Changing a minibinder against a YCII-related domain-containing protein

The target is a YCII-related domain-containing protein from a Gammaproteobacteria bacterium.

Target sequence: MFVIELIYKASLEDIDAHMGAHVRFLNKYYAAGNFLVSGRKIPREGGIILSVGKNLEEIEAIVLEDPFCKHGLADFRIQALSRLPRGS

Starting binder sequence: DEEEEGVYYEFEINEAQRARLMDFLMDLFGLSEEEVKKFGEEFYSDLSGEEFDEGLSKFVSALKKKKGKKFDKKELKIMKILFALLLALFR

Co-folded model of the target and the binder:
Amino acid sequence: MFVIELIYKASLEDIDAHMGAHVRFLNKYYAAGNFLVSGRKIPREGGIILSVGKNLEEIEAIVLEDPFCKHGLADFRIQALSRLPRGS
Amino acid sequence: DEEEEGVYYEFEINEAQRARLMDFLMDLFGLSEEEVKKFGEEFYSDLSGEEFDEGLSKFVSALKKKKGKKFDKKELKIMKILFALLLALFR
Repeated sequence: MFVIELIYKASLEDIDAHMGAHVRFLNKYYAAGNFLVSGRKIPREGGIILSVGKNLEEIEAIVLEDPFCKHGLADFRIQALSRLPRGS
Repeated sequence: DEEEEGVYYEFEINEAQRARLMDFLMDLFGLSEEEVKKFGEEFYSDLSGEEFDEGLSKFVSALKKKKGKKFDKKELKIMKILFALLLALFR
């Protein structure tokens, strides 16, 4: 389980210009079952994608397909989630 | 780090996403569906600013008690994201 954080490094005008392609990318991986939900940061400095995958390498490969990453508009951080077992 | 301070998260969840997100939260926390619903109902309302932070503090405290562990800075950021998801699920 992985949290993907996008960190915008371009103007919101440039981000908006690529938003359609970014949404198509999201829809591809919603359909594939890798993406569960996505959200935005407030203030609008980036986004969050909640995802599942085989391993970190698969998630990294998926993220490289994002138009925001391909066009250098955002950096990304990927945090693997460990299951939090019940104590008692 | 700087992007964590004063940053909040907003999610829009459709019906198709609710079931997968519920299952994800149950699996991640090791909680029953009833327990996840209890957390969501406890924090029922649109929270923002200081209300969100107060609710998050209570959420983190409940998880610390239930899991018997402290959370580091990266984990607390994740808890903030997960709390925002929880609120969106029960909105």

All structures and shifts in binding described here are computed predictions, not measurements.

1. With Y8D and Q17R in the binder, computed binding goes down sharply. Position 8, on the binder's strand, keeps its backbone hydrogen bond to target I42. R17, in the first helix, reaches target Y30, but binder F11 loses contact with target S38 and I48. Either change could be responsible, and the starting design remains the incumbent.

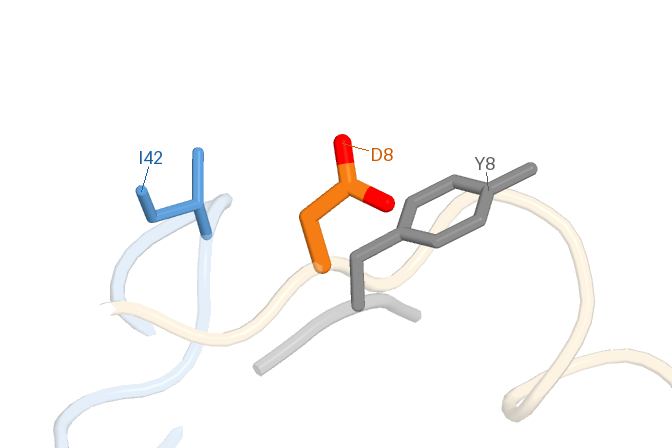
Y8D beside target I42, with the old side chain gray, the new one orange and target residues blue. Here and below, any dashes link polar atoms that lie close in one sampled model; some don't hold up in repeat predictions, and the text doesn't count them.

2. The design carrying E12G and L85E is expected to be a much weaker binder. It has no reliable pose, so explanations are tentative. Glycine may loosen the strand, while glutamate in the fourth helix puts a charge where leucine grazed the nonpolar target residues V37 and L50. Neither change is kept.

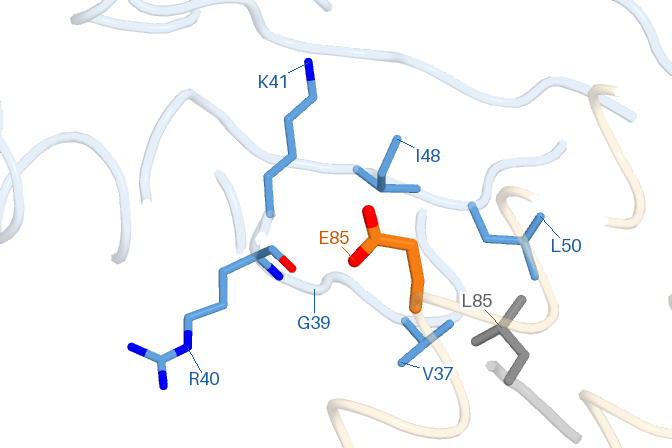
L85E laid onto the earlier design's pose, near target V37, I48 and L50.

3. V7A and K77Y together make the modelled interaction weaker, and both are dropped. Alanine shortens a strand side chain that rested against target K41. In the fourth helix, tyrosine replaces a salt bridge to target E5 with a hydrogen bond. Either loss may outweigh the removal of a positive charge near target R77.

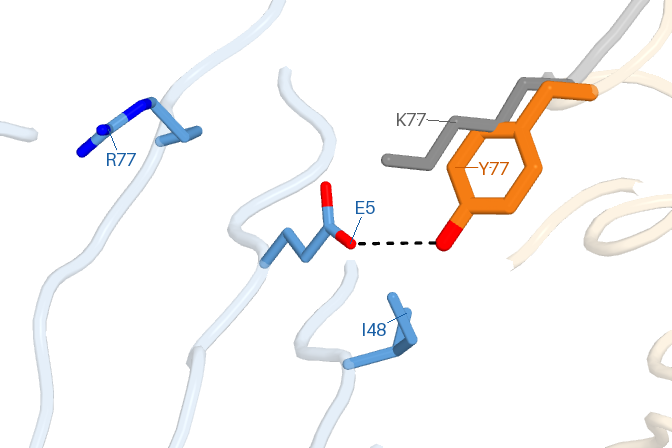
K77Y with target E5, I48 and R77.

4. F11M leaves computed binding about level. Phenylalanine lies across target V37, S38, G39 and I48, whereas methionine only skims that surface. New contacts, including a backbone hydrogen bond from binder E12 to target S38, may compensate. The incumbent stands.

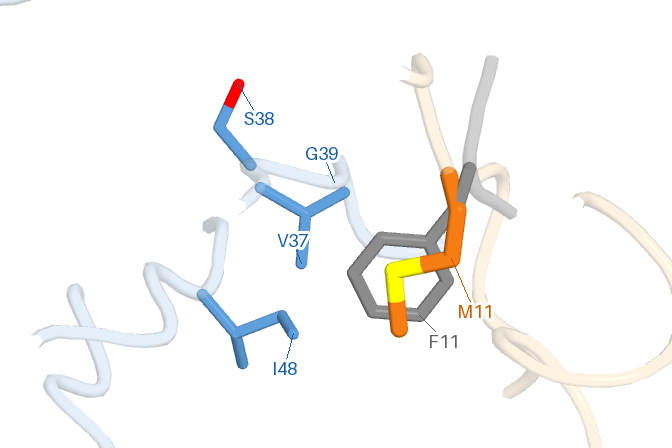
F11M with target V37, S38, G39 and I48.

5. Under L85Y, the modelled interaction gets weaker. Tyrosine makes more contact than leucine, meeting target V37, I48 and L50 and hydrogen bonding to the V37 backbone. Those gains do not explain the decline, though a bulky ring may be awkward to accommodate here. Leucine stays.

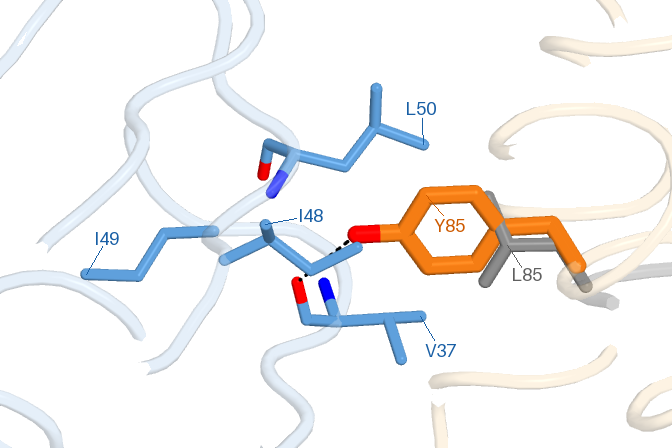
L85Y with target V37, I48 and L50.

6. Combining F29Y with L85F gives a design expected to be a weaker binder. Position 29, in the first helix, still touches target L84. F85 presses against target V37 and L50, while binder F11 loses target I48. Crowding by the ring is plausible, but the pair cannot be separated, and both are discarded.

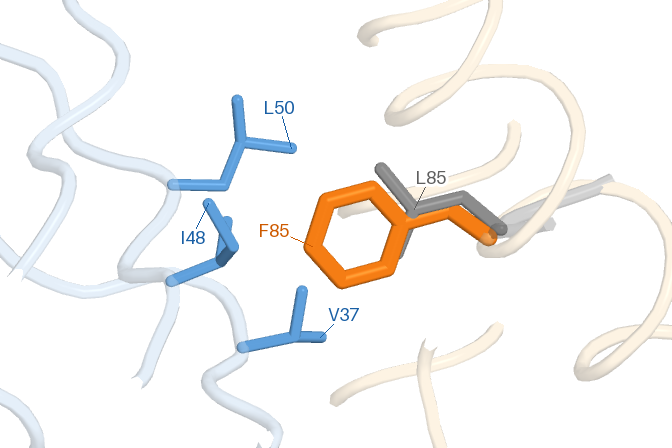
L85F with target V37, I48 and L50.

7. G30K makes little difference to computed binding and is not retained. The new loop lysine reaches target L84, where glycine only brushed target R86. Binder K67 and I78 lose contact with target P85 and L81, respectively, perhaps cancelling the gain.

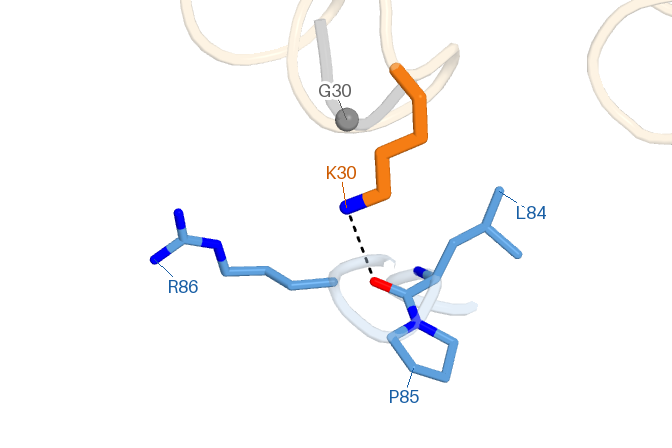
G30K with target L84, P85 and R86.

8. With E12D and F29I, the modelled interaction holds steady. Aspartate on the strand forms a salt bridge with target R40, while isoleucine largely gives up phenylalanine's contact with target L84. The effects may offset each other or both be small. The incumbent is unchanged.

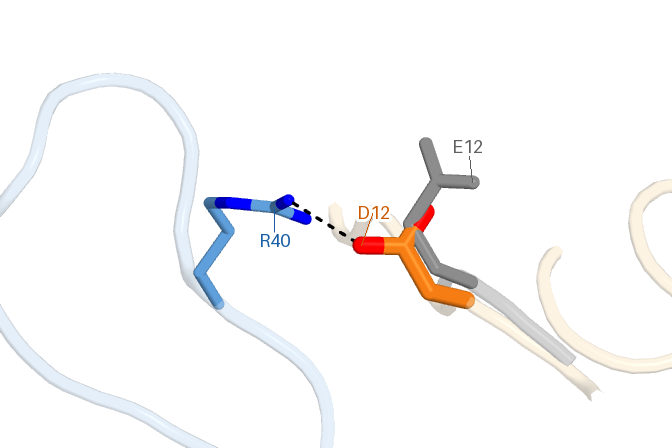
E12D with target R40.

9. N14R sends computed binding up. The asparagine, in the loop after the strand, had no lasting contact with the target. Arginine is long enough to hydrogen bond to target N27 and lie against the ring of target Y30. Binder Q17 also settles against target Y30 and L36, and binder E12 gains a backbone hydrogen bond to target S38. Anchoring this loop probably steadies its neighbours. This design becomes the incumbent.

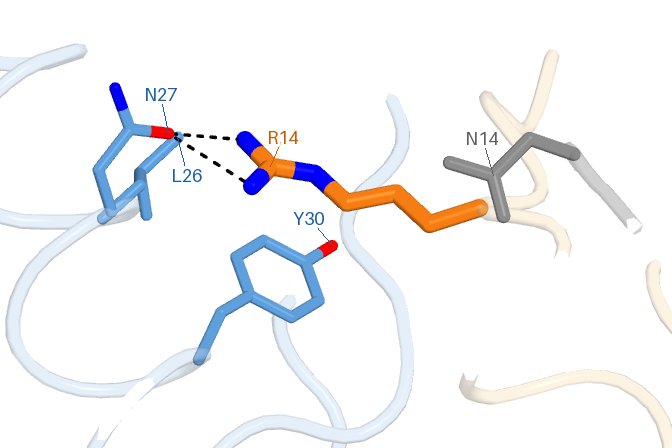
N14R with target L26, N27 and Y30.

10. Adding F11W and L63K leaves the modelled interaction much as it was. Tryptophan covers the same target residues as phenylalanine. K63, in the third helix, newly meets target L84 and P85 and hydrogen bonds to the P85 backbone. However, the pose shifts and binder K77 loses its salt bridge to target E5, suggesting a trade. Neither change is adopted.

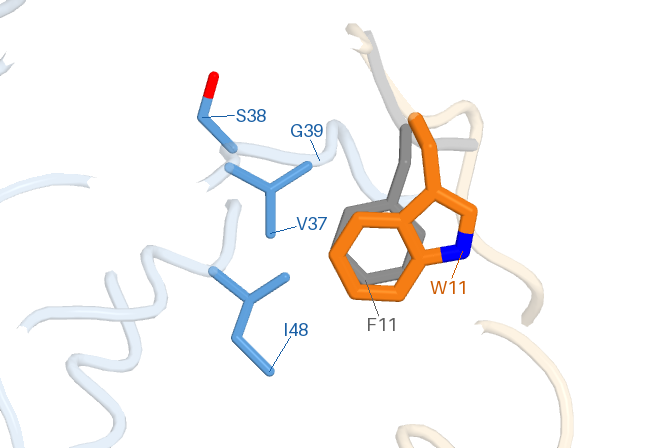
F11W with target V37, S38, G39 and I48.

11. F29Y alone has no appreciable effect on computed binding and is set aside. Tyrosine touches target L84, which phenylalanine does not reliably reach in this incumbent. The result points toward L85F as the liability in design 6, although the background differs.

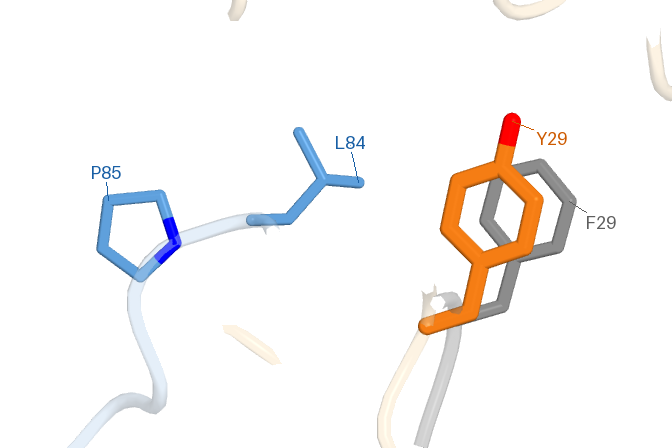
F29Y with target L84 and P85.

12. When L85Y is made in the present incumbent, computed binding goes down steeply. Leucine already contacts target V37, and tyrosine adds target L50. Again the contacts offer no explanation, but the repeated decline suggests a limit on bulk. Leucine is retained.

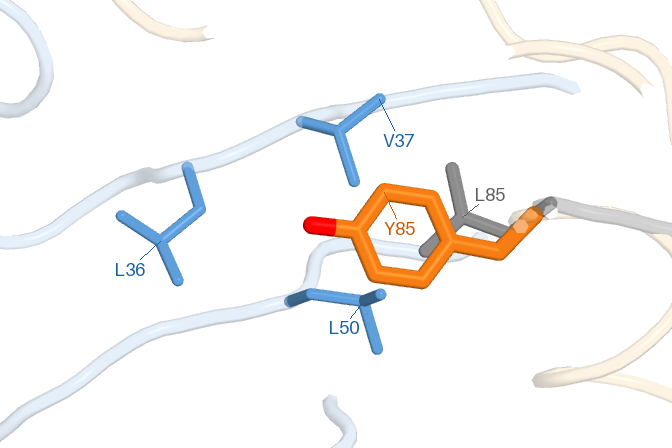
L85Y with target L36, V37 and L50.

13. The Q17N design is expected to be a stronger binder. Glutamine leaned on target Y30 and L36. The shorter asparagine keeps the L36 contact and hydrogen bonds to that residue's backbone, suggesting a better-placed amide. Binder L28 gains a backbone hydrogen bond to target L84, though binder R20 loses its bond to target G33. Q17N joins N14R in the incumbent.

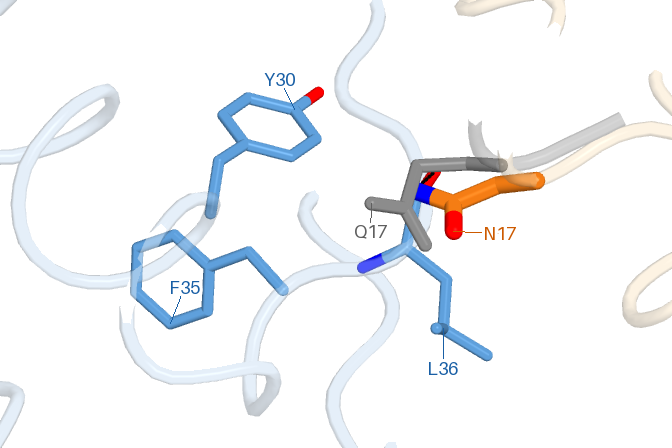
Q17N with target Y30, F35 and L36.

14. With L28I and K69R, the modelled interaction gets stronger. In the first helix, position 28 trades contact with target R83 for L81 and S82, keeping its backbone bond to target L84. The loop lysine at 69 made no persistent contact, but arginine lies along target P85 and G87 and hydrogen bonds to the P85 backbone. Binder R20 also regains target G33. Both changes may help hold the target's C-terminal loop, but their shares are unknown. Both are carried forward.

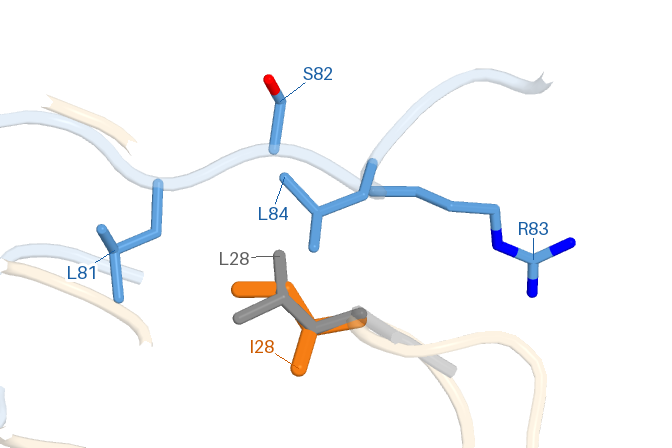
L28I with target L81, S82, R83 and L84.

15. Computed binding is essentially unmoved by D1S. The binder's terminal aspartate only grazed target R77, and serine makes no regular contact. That charge apparently contributes little, and the incumbent stands.

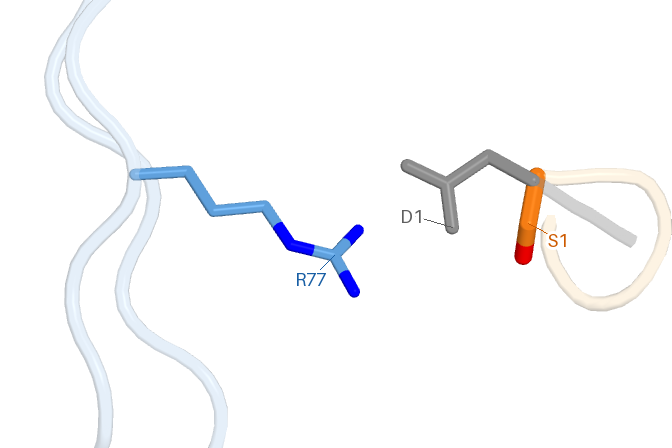
D1S with target R77.

16. The design with K58E and K67L, both in the third helix, is expected to bind about as well as the incumbent. Position 58 stays clear of the target. L67 loses lysine's hydrogen bond to the target L84 backbone but preserves contact with target L84 and R86 and a backbone bond to target G87. Those may be sufficient. Neither change is kept.

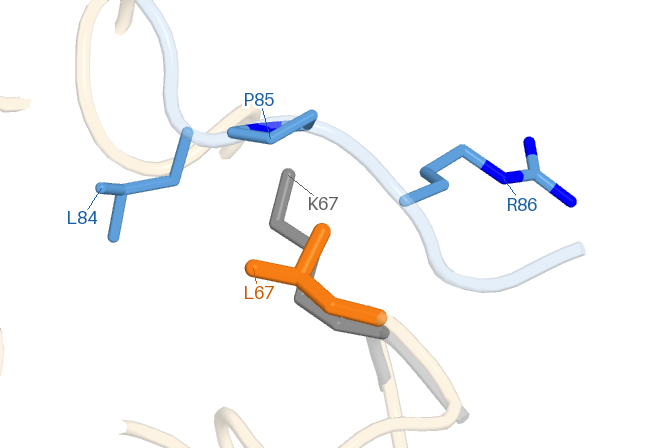
K67L with target L84, P85 and R86.

17. L47E leaves the modelled interaction about the same. Neither side chain at this loop position engages the target consistently, which probably explains the indifference. The incumbent is retained.

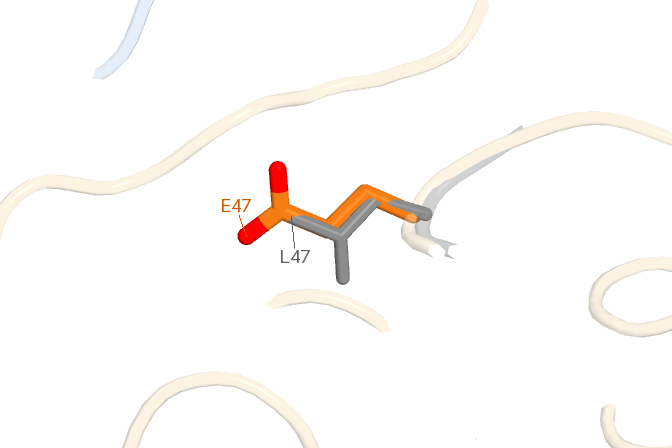
L47E, with no target residue close enough to be drawn.

18. After E12K, computed binding stays roughly level. Position 12 hydrogen bonds to target S38 through its backbone, an interaction that survives the charge reversal. Binder R20 loses its bond to target G33 without evident cost. The change is not adopted.

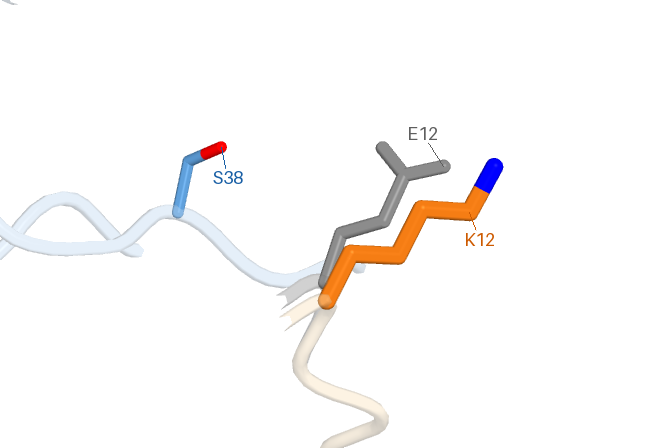
E12K with target S38.

The best design overall is design 14, carrying N14R, Q17N, L28I and K69R. It has a confidently predicted interface and is expected to be a much stronger binder than the starting design.

Final binder sequence: DEEEEGVYYEFEIREANRARLMDFLMDIFGLSEEEVKKFGEEFYSDLSGEEFDEGLSKFVSALKKKKGRKFDKKELKIMKILFALLLALFR

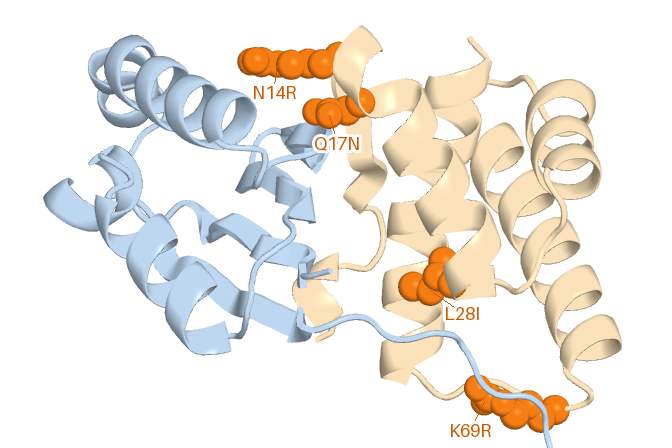
The whole final complex, with the target pale blue, the binder pale orange and side chains that differ from the start shown as orange spheres.

For this target, the predictions favor a binder strand whose backbone at positions 8, 10 and 12 pairs with target I42, R40 and S38. Around it, binder Y9, F11, L21, F24, I78 and I81 cover a largely nonpolar surface including target L36, V37, I48, L50 and L81. Position 11 accepts large hydrophobic side chains. Binder E10, D27 and K77 supply charges complementary to target R40, R83 and E5, although their individual value is untested.

The clearest predicted gains come from a long arginine at binder position 14, reaching target N27 and Y30, and a short amide at 17, bonding to the backbone of target F35 and L36. Isoleucine at 28 and arginine at 69 are favored as a pair along target residues 81 to 87.

The predictions favor keeping leucine at binder position 85 and avoiding aromatic rings there, despite their extra contacts. They also argue against the combinations Y8D with Q17R, E12G with L85E, and V7A with K77Y. The changes tried at binder positions 1, 29, 30, 47 and 58 offer no computed advantage.